The target is acyloxyacyl hydrolase from Microbulbifer, possibly a single domain of it: MQVHSISTAEMAGLSYSHLLASSNLANHFWQWWGQSSYSFMRIKHLNEHQQQNIIEFKPLLRWYPRNEPRGGFGEAGVGASYLSREHFGDIRMSTKLNFALHFALGYRFSGGHTLSLRYSHFSNARTNTPNPGFDFASLNGHFSF

The starting design is an 83-residue minibinder: NPDNSNEEVTFTLLKIKRTPNGGIKIYAVTFMPNEDGTGLDPVPLLIVIGADDEDEEEDAAELEELAEAAKEAAAAIMALLSQ

Backbone model:
């Protein structure tokens, strides 16, 4: 998430997900979701504040080892992102439009409240150089409707 | 039909600091529905990795700041959705 030259980092994120499909397969429960996300990050790097805005659109695959959408789950997504800044902290991306990946582990309680830990990665898939990748982790609350 | 929900909103709010003695503190807030179902309550938490500088006054201030920011964000989102 953080490089060593950063003394503080702040992040706020909001995602909206719509269920596209679900199925029972091999006694596990699988879901496809479409997700739109906005994230804001601010860091203090070399005594200067920098801000990053990130928009993402990703299909997600969520896996529950139970035969229902409850309890522990894994989640992965790949899609597109737009980064407002190419340079952020020590990261020097060459493009604002990038691929977005995330992996998450979480737990969905019986009332639908959900917590997850997400790892996010953004890259241009070497469509331009440099492409060091931009990564962070986040703790997420989920609210179902 | 909470078990068959087709929509999900995900929210995160984090602040990360390196401690002077080499550790990392993660200040986080998420939301949970209140008991009445009329709104959302922030749920603040602190995660410490490595050396803890044990600055409880700073910790409380950081968590309060995040909780207030989370309430403001939730209010803005609800206002936008009511249009």
């Amino acid at each position: 998430m953080q490089v060593h030259s950063i003394s503080t980092a702040e992040m706020a994120g909001l995602s909206y997900s719509h269920l596209l499909a679900s199925s029972n397969l091999a006694n596990h429960f699988w879901q496809w979701w479409g997700q739109s996300s906005y994230s804001f990050m601010r860091i203090k790097h070399l005594n200067e504040h920098q801000q990053q805005n990130i928009i993402e659109f990703k299909p997600l695959l969520r896996w529950y080892p139970r035969n229902e959408p409850r309890g522990g789950f894994g989640e992965a997504g790949v899609g597109a992102s737009y980064l407002s800044r190419e340079h952020f902290g020590d990261i020097r991306m060459s493009t604002k439009l990038n691929f977005a990946l995330h992996f998450a582990l979480g737990y969905r309680f019986s009332g639908g409240h959900t917590l997850s830990l997400r790892y996010s990665h953004f890259s241009n898939a070497r469509t331009n150089t440099p492409n060091p990748g931009f990564d962070f982790a986040s703790l997420n609350g989920h609210f179902s409707f | 039909n909470p078990d068959n929900s087709n929509e999900e909103v995900t929210f995160t709010l984090l602040k990360i600091k390196r401690t002077p003695n080499g550790g990392i503190k993660i200040y986080a807030v998420t939301f949970m529905p209140n008991e009445d179902g009329t709104g959302l309550d922030p749920v603040p938490l602190l995660i410490v990795i490595g050396a803890d500088d044990e600055d409880e006054e700073e910790d409380a201030a950081e968590l309060e700041e995040l909780a207030e920011a989370a309430k403001e964000a939730a209010a803005a989102i609800m206002a936008l959705l009511s249009q």

The site is made mostly of β-strands. The binder's first strand pairs through backbone hydrogen bonds with target residues from Ser7 to Leu19 on one side and from Gly141 to Phe145 on the other. Side chains from its second and third strands reach target His113, Leu139 and Phe143.

All structures and binding outcomes here come from computational prediction of the complex, and none is measured. Each swap is made on the working design, the best one so far.

## Design 1: Glu7 to Gln

Swapping binder Glu7 to Gln, in the first strand, is predicted to leave binding about the same. Gln keeps the hydrogen bond to target Tyr16 and the contact with Phe145 but lets go of His18, while binder Asn6 settles against target Leu19. The negative charge appears dispensable. The swap is not kept.

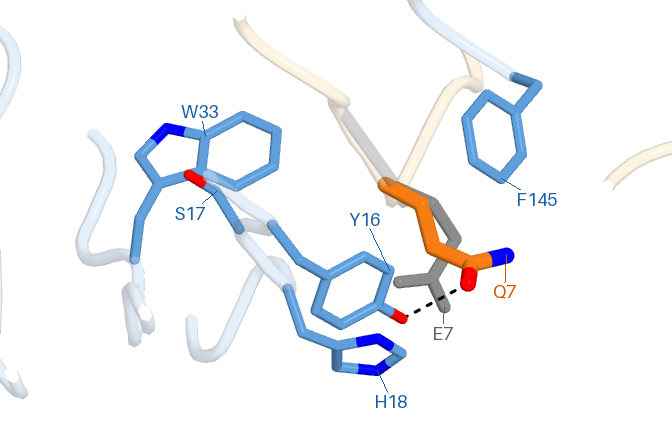
Binder Glu7 (gray) to Gln (orange), with target Tyr16, His18 and Phe145 in blue. These views use one predicted model apiece and draw its polar contacts as dashes; the discussion ignores those that don't recur across predictions.

## Design 2: Thr30 to Phe

Changing binder Thr30 to Phe, in the second strand, makes little difference to predicted binding. Thr only grazes target Leu115, Asn140 and Gly141, whereas the ring rests against Leu115. That added hydrophobic contact brings no clear benefit, so Thr stays.

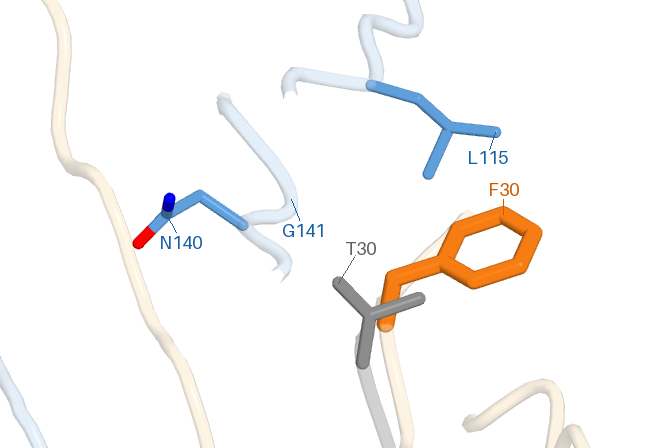
Binder Thr30 to Phe, with target Leu115, Asn140 and Gly141.

## Design 3: Asn6 to Asp

Predicted binding holds steady on swapping binder Asn6 to Asp at the start of the first strand. Both residues pair with the backbone of target Leu19 and Phe145, and Asp adds a backbone hydrogen bond to target His18. These bonds use the main chain, which may explain why a similarly sized side chain serves equally well. Asn is retained.

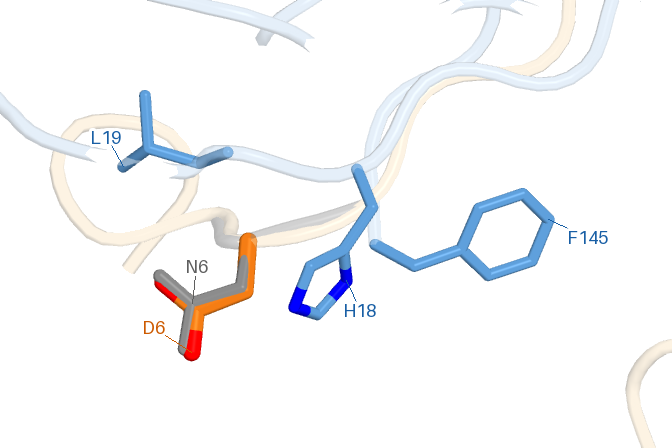
Binder Asn6 to Asp, beside target His18, Leu19 and Phe145.

## Design 4: Leu14 to His

Binder Leu14 to His, farther along the first strand, is predicted to be roughly neutral. His preserves the backbone pairing with target Met11 and the contact with Ser138, but its side chain leaves Met11 for Leu139 and hydrogen-bonds to that residue's backbone. Meanwhile, binder Thr12 shifts its hydrogen bond from target Leu139 to Asn140. This looks like an even trade, and Leu stays.

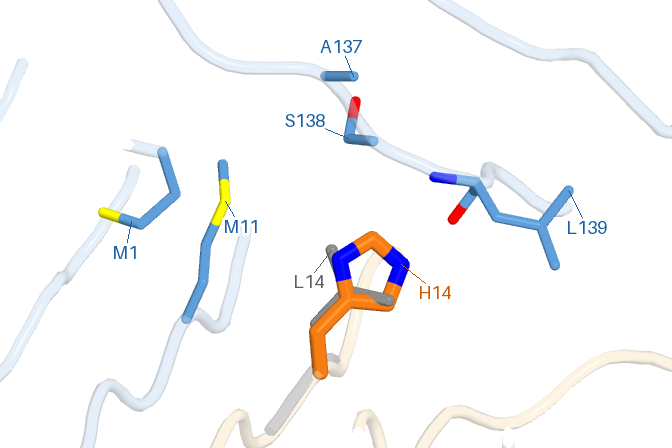
Binder Leu14 to His, with target Met11, Ser138 and Leu139.

## Design 5: Pro33 to Tyr

Swapping binder Pro33 to Tyr, in the second strand, has no clear effect on predicted binding. Pro lies against target His113, while Tyr only brushes Gly111. Binder Thr12 also loses touch with target Ser138. Neither lost contact seems essential, and the working design is unchanged.

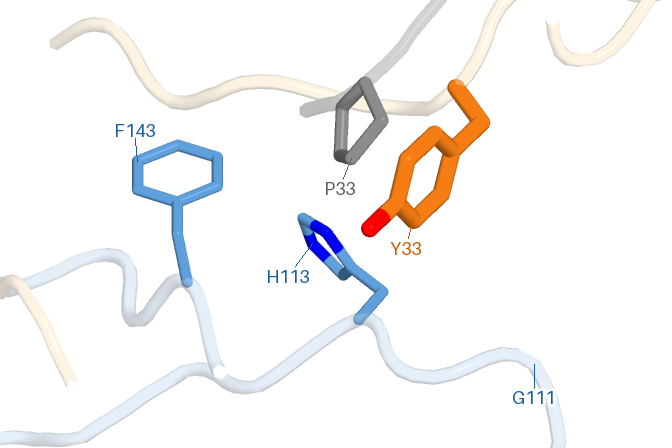
Binder Pro33 to Tyr, with target Gly111, His113 and Phe143.

## Design 6: Thr30 to Val

Binder Thr30 to Val leaves predicted binding much as it is. With a methyl in place of the hydroxyl, this second-strand residue goes from marginal contact to leaning on target Leu115 and Leu139. As with Phe, extra nonpolar contact here seems to count for little. The swap is set aside.

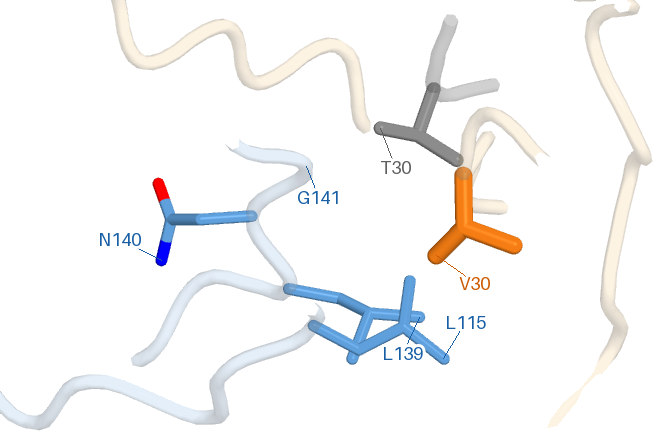
Binder Thr30 to Val, near target Leu115, Leu139, Asn140 and Gly141.

## Design 7: Leu13 to Ile

Changing binder Leu13 to Ile, in the first strand, is predicted to weaken binding. Leu touches target Ala12, but the Ile variant cannot be placed reliably on the target, so its contacts are unknown. Branching next to the backbone may fit poorly here, though that is only a guess. Leu remains.

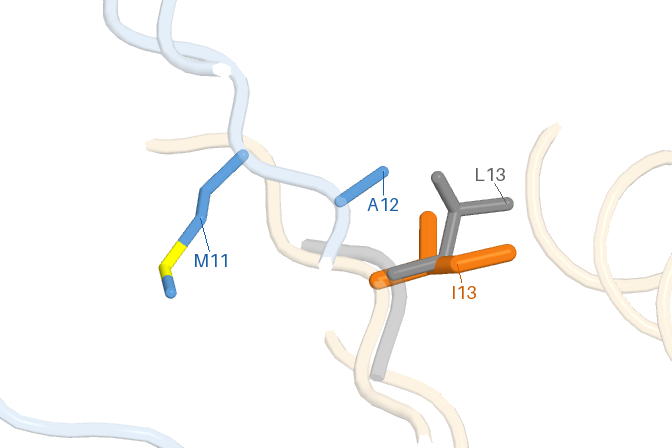
Binder Leu13 to Ile, with target Met11 and Ala12.

## Design 8: Thr12 to Ile

Binder Thr12 to Ile, midway along the first strand, is predicted to diminish binding. Ile still pairs with the backbone of target Gly13 and touches Met11, Ser138 and Asn140. It gives up the close fit against target Gly13 and the hydrogen bond to the Leu139 backbone. The likely trouble is that it reaches no new partner in return. The swap is dropped.

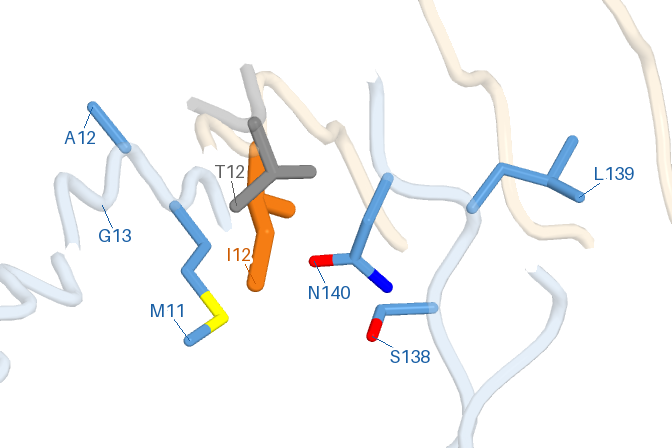
Binder Thr12 to Ile, among target Met11, Gly13, Ser138, Leu139 and Asn140.

## Design 9: Glu8 to Leu

Swapping binder Glu8 to Leu, also in the first strand, is predicted to weaken binding sharply. Glu forms a salt bridge with target Arg62, hydrogen-bonds to His142 and lies against Trp33. The variant has no dependable modelled placement, but a hydrocarbon side chain can supply neither polar interaction, which plausibly explains the loss. Glu stays.

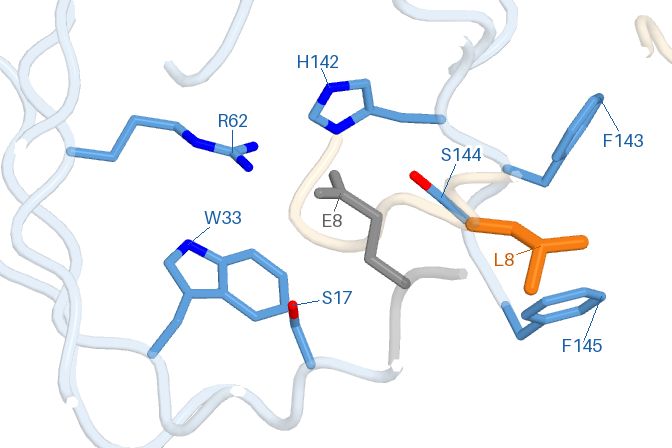
Binder Glu8 to Leu, with the variant overlaid on the earlier design's pose beside target Trp33, Arg62 and His142.

## Design 10: Glu7 to Arg

Binder Glu7 to Arg is predicted to strengthen binding. Arg lies along target Tyr16, His18 and Phe145, as Glu does, but without the side-chain hydrogen bonds. Binder Asn6 gains contact with target Leu19 and loses its backbone bond to Phe145. The contacts alone do not explain the gain, although a long, positively charged side chain may suit these aromatic rings better than Glu or Gln. This becomes the working design.

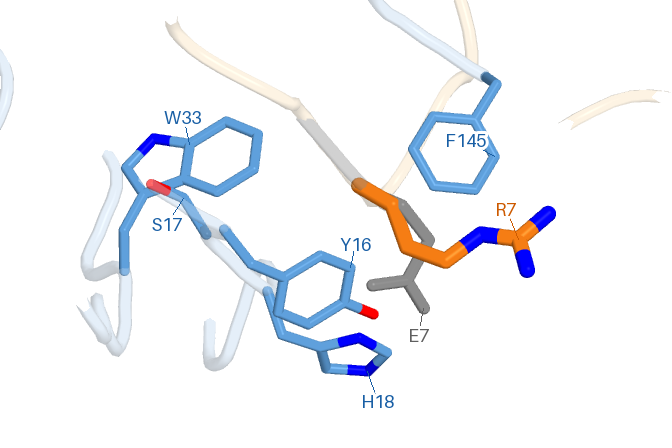
Binder Glu7 to Arg, alongside target Tyr16, His18 and Phe145.

## Design 11: Ile77 to Thr

In the binder's helix, swapping Ile77 to Thr is predicted to diminish binding. Ile rests on target Leu14 in the working design, and the smaller, more polar Thr scarcely reaches it. Among other shifts, binder Thr10 gains a hydrogen bond to target His142, while binder Leu14 and Leu40 part from target Met11 and His113, respectively. Poorer hydrophobic contact is a plausible cause. Ile is retained.

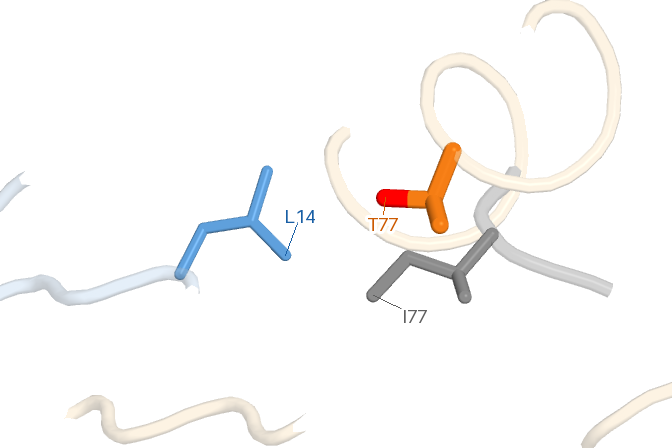
Binder Ile77 to Thr, with target Leu14.

## Design 12: Leu13 to Ala

Predicted binding hardly moves when binder Leu13 is swapped to Ala. The contact with target Ala12 fades to a light touch on Met11 and Ala12, and binder Asn6 recovers its backbone bond to target Phe145. Bulk seems unnecessary here, which suggests that the difficulty with Ile is one of shape. The working design keeps Leu.

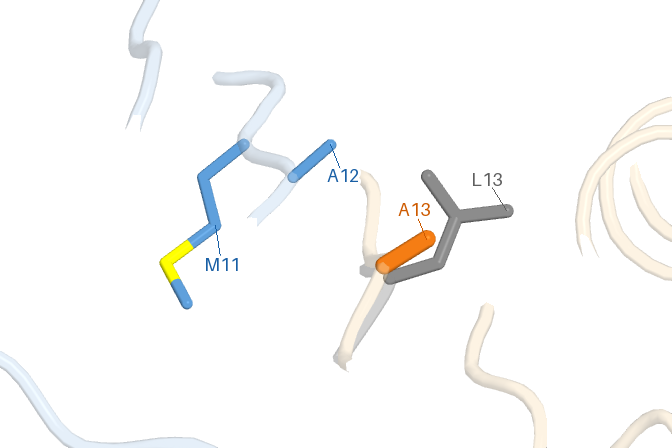
Binder Leu13 to Ala, next to target Met11 and Ala12.

## Design 13: Phe31 to Asn

Binder Phe31 to Asn, in the second strand, is predicted to weaken binding greatly. The ring covers target Gly141 and Phe143, whereas Asn finds no consistent partner. Binder Leu40 also loses target His113, though binder Thr12 picks up target Met11. A short amide is probably a poor match for this nonpolar patch, and Phe stays.

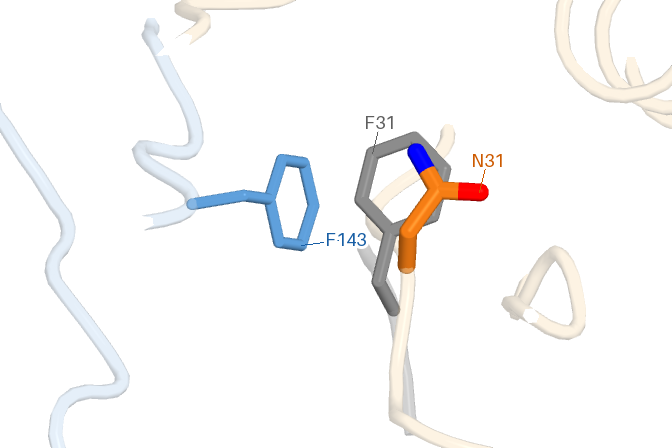
Binder Phe31 to Asn, with the old binder overlaid on the new pose near target Phe143.

## Design 14: Ile77 to Leu

Swapping binder Ile77 to Leu is predicted to diminish binding. Leu fails to hold the contact with target Leu14, and binder Leu81, a helical turn away, comes off target Phe145. Gains elsewhere, including a hydrogen bond from binder Thr10 to target His142, do not make up the difference. Since Leu is also hydrophobic, shape appears to matter in seating the helix. Ile stays again.

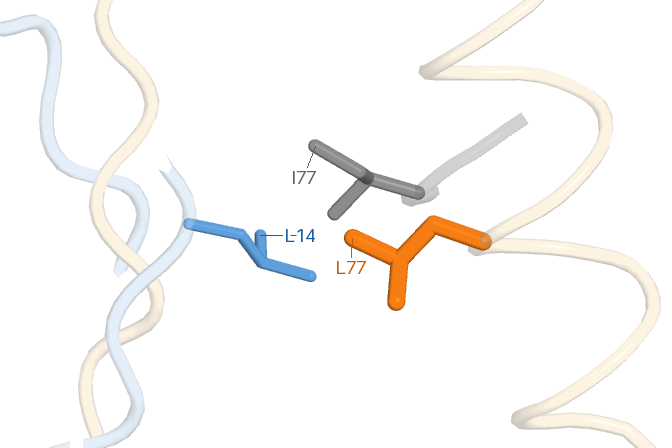
Binder Ile77 to Leu, with target Leu14.

## Design 15: Phe31 to His

Binder Phe31 to His is predicted to leave binding essentially unchanged. His loses target Gly141 but still meets Phe143, and it adds a backbone hydrogen bond to target His113. Set beside the Asn result, this suggests that a flat ring is the useful feature, even a fairly polar one. The swap is not carried forward.

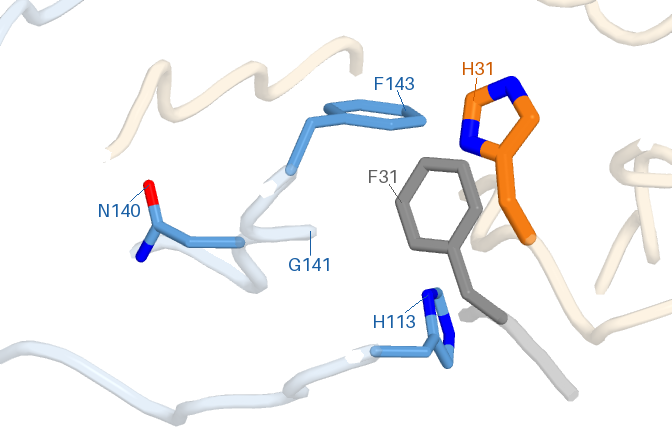
Binder Phe31 to His, with target His113, Gly141 and Phe143.

## Design 16: Ser5 to Phe

Changing binder Ser5 to Phe, in the loop before the first strand, is predicted to boost binding. Both residues touch target Ser144 and Phe145, and the ring may offer enough surface to outweigh losing Ser's hydrogen bond to the Phe145 backbone. Binder Asn6 also regains its pairing with that backbone. Binder Asp3 now meets target Pro69, though it comes close to the like-charged Glu68. Phe5 joins Arg7 in the working design.

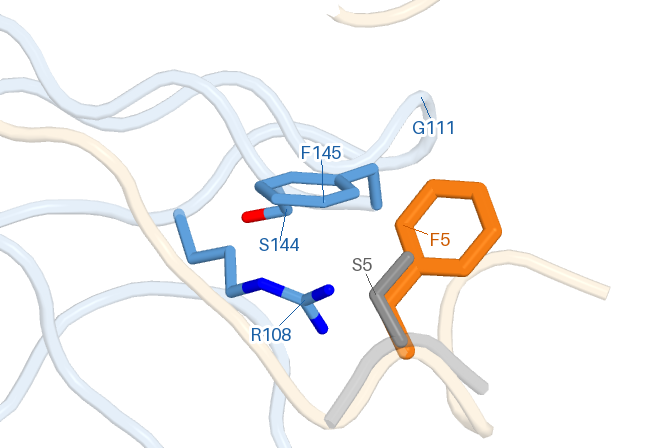
Binder Ser5 to Phe, with target Arg108, Gly111, Ser144 and Phe145.

## Design 17: Thr12 to Phe

Binder Thr12 to Phe is predicted to strengthen binding substantially. Like Ile, Phe forfeits the hydrogen bond to target Leu139. However, it holds on to target Gly13, Ser138 and Asn140 and extends to Met11, Ala12 and Phe136. The broad ring probably helps by spanning both flanking target strands. Elsewhere, binder Leu40 gains target Phe109 and Gly141, and binder Thr38 makes a backbone hydrogen bond to target His113. The swap is kept.

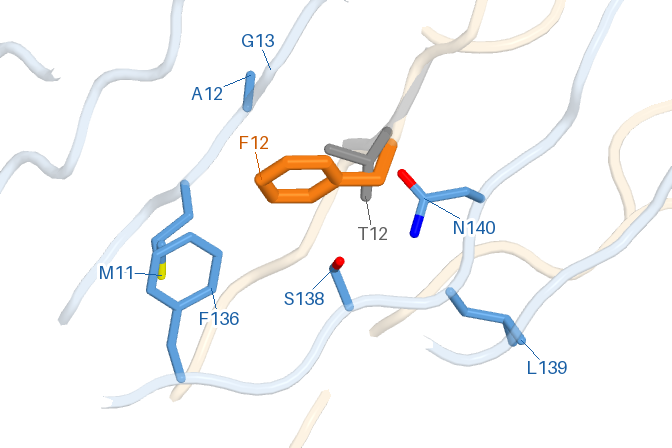
Binder Thr12 to Phe, among target Met11, Ala12, Gly13, Phe136, Ser138 and Asn140.

## Design 18: Phe5 to Ser

Returning binder Phe5 to Ser is predicted to weaken binding. Ser still touches target Ser144 and Phe145, but binder Asn6 loses its backbone bond to target Phe145, and binder Asp3 withdraws from target Glu68 and Pro69. Binder Ile77 regains target Leu14 without offsetting the loss. The ring seems to help position the loop even with Phe12 present, so it stays.

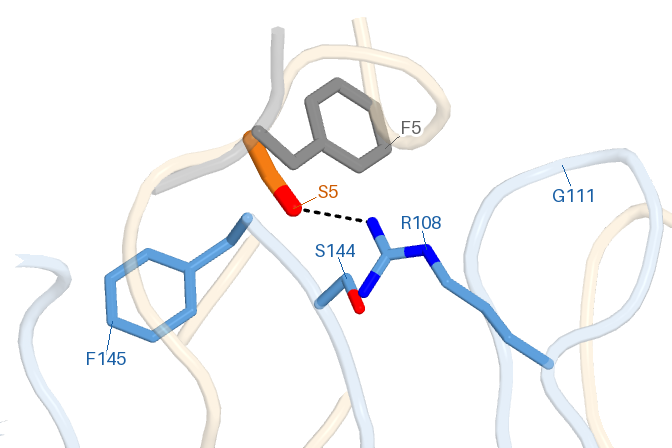
Binder Phe5 to Ser, with target Arg108, Gly111, Ser144 and Phe145.

## The final design

Design 17 is the best of the series. It combines Ser5 to Phe, Glu7 to Arg and Thr12 to Phe, and is predicted to bind far more strongly than the start, with a confidently modelled interface.

Its sequence is: NPDNFNREVTFFLLKIKRTPNGGIKIYAVTFMPNEDGTGLDPVPLLIVIGADDEDEEEDAAELEELAEAAKEAAAAIMALLSQ

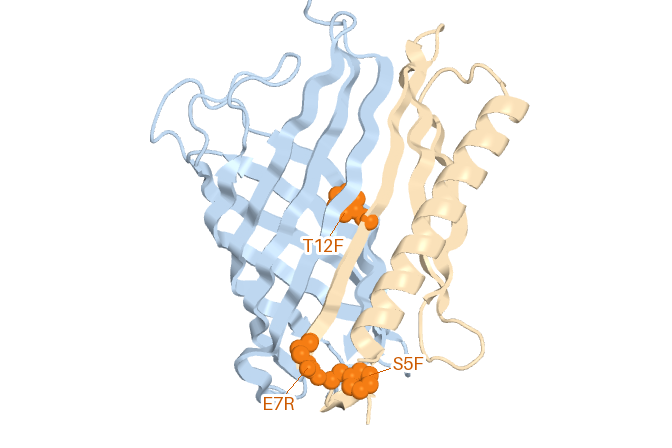
The whole final complex, with the target in pale blue, the binder in pale orange and the side chains that differ from the start as orange spheres.

## What this target wants

The predictions favor a binder strand, residues 6 to 18, that pairs with target strands on both sides. Along it they favor Phe12 reaching target Met11 and Phe136, Glu8 meeting target Arg62 and His142, and Arg7 lying among target Tyr16, His18 and Phe145. In the preceding loop, they prefer Phe to Ser at position 5.

Beyond that strand, the predictions favor a ring, Phe or His, at binder position 31 and Ile at position 77. Their partners shift between models: in the final one, Phe31 lies on target Leu115, Asn140 and Gly141, while Ile77 joins binder Leu40, Ala74, Met78 and Leu81 around target Phe143.

The binder residues predicted to cost most are Leu at 8 and Asn at 31. Ile at 12 or 13 and Thr or Leu at 77 are also best avoided, so even a conservative swap can carry a predicted penalty. The swaps tried at binder positions 6, 14, 30 and 33 make little predicted difference.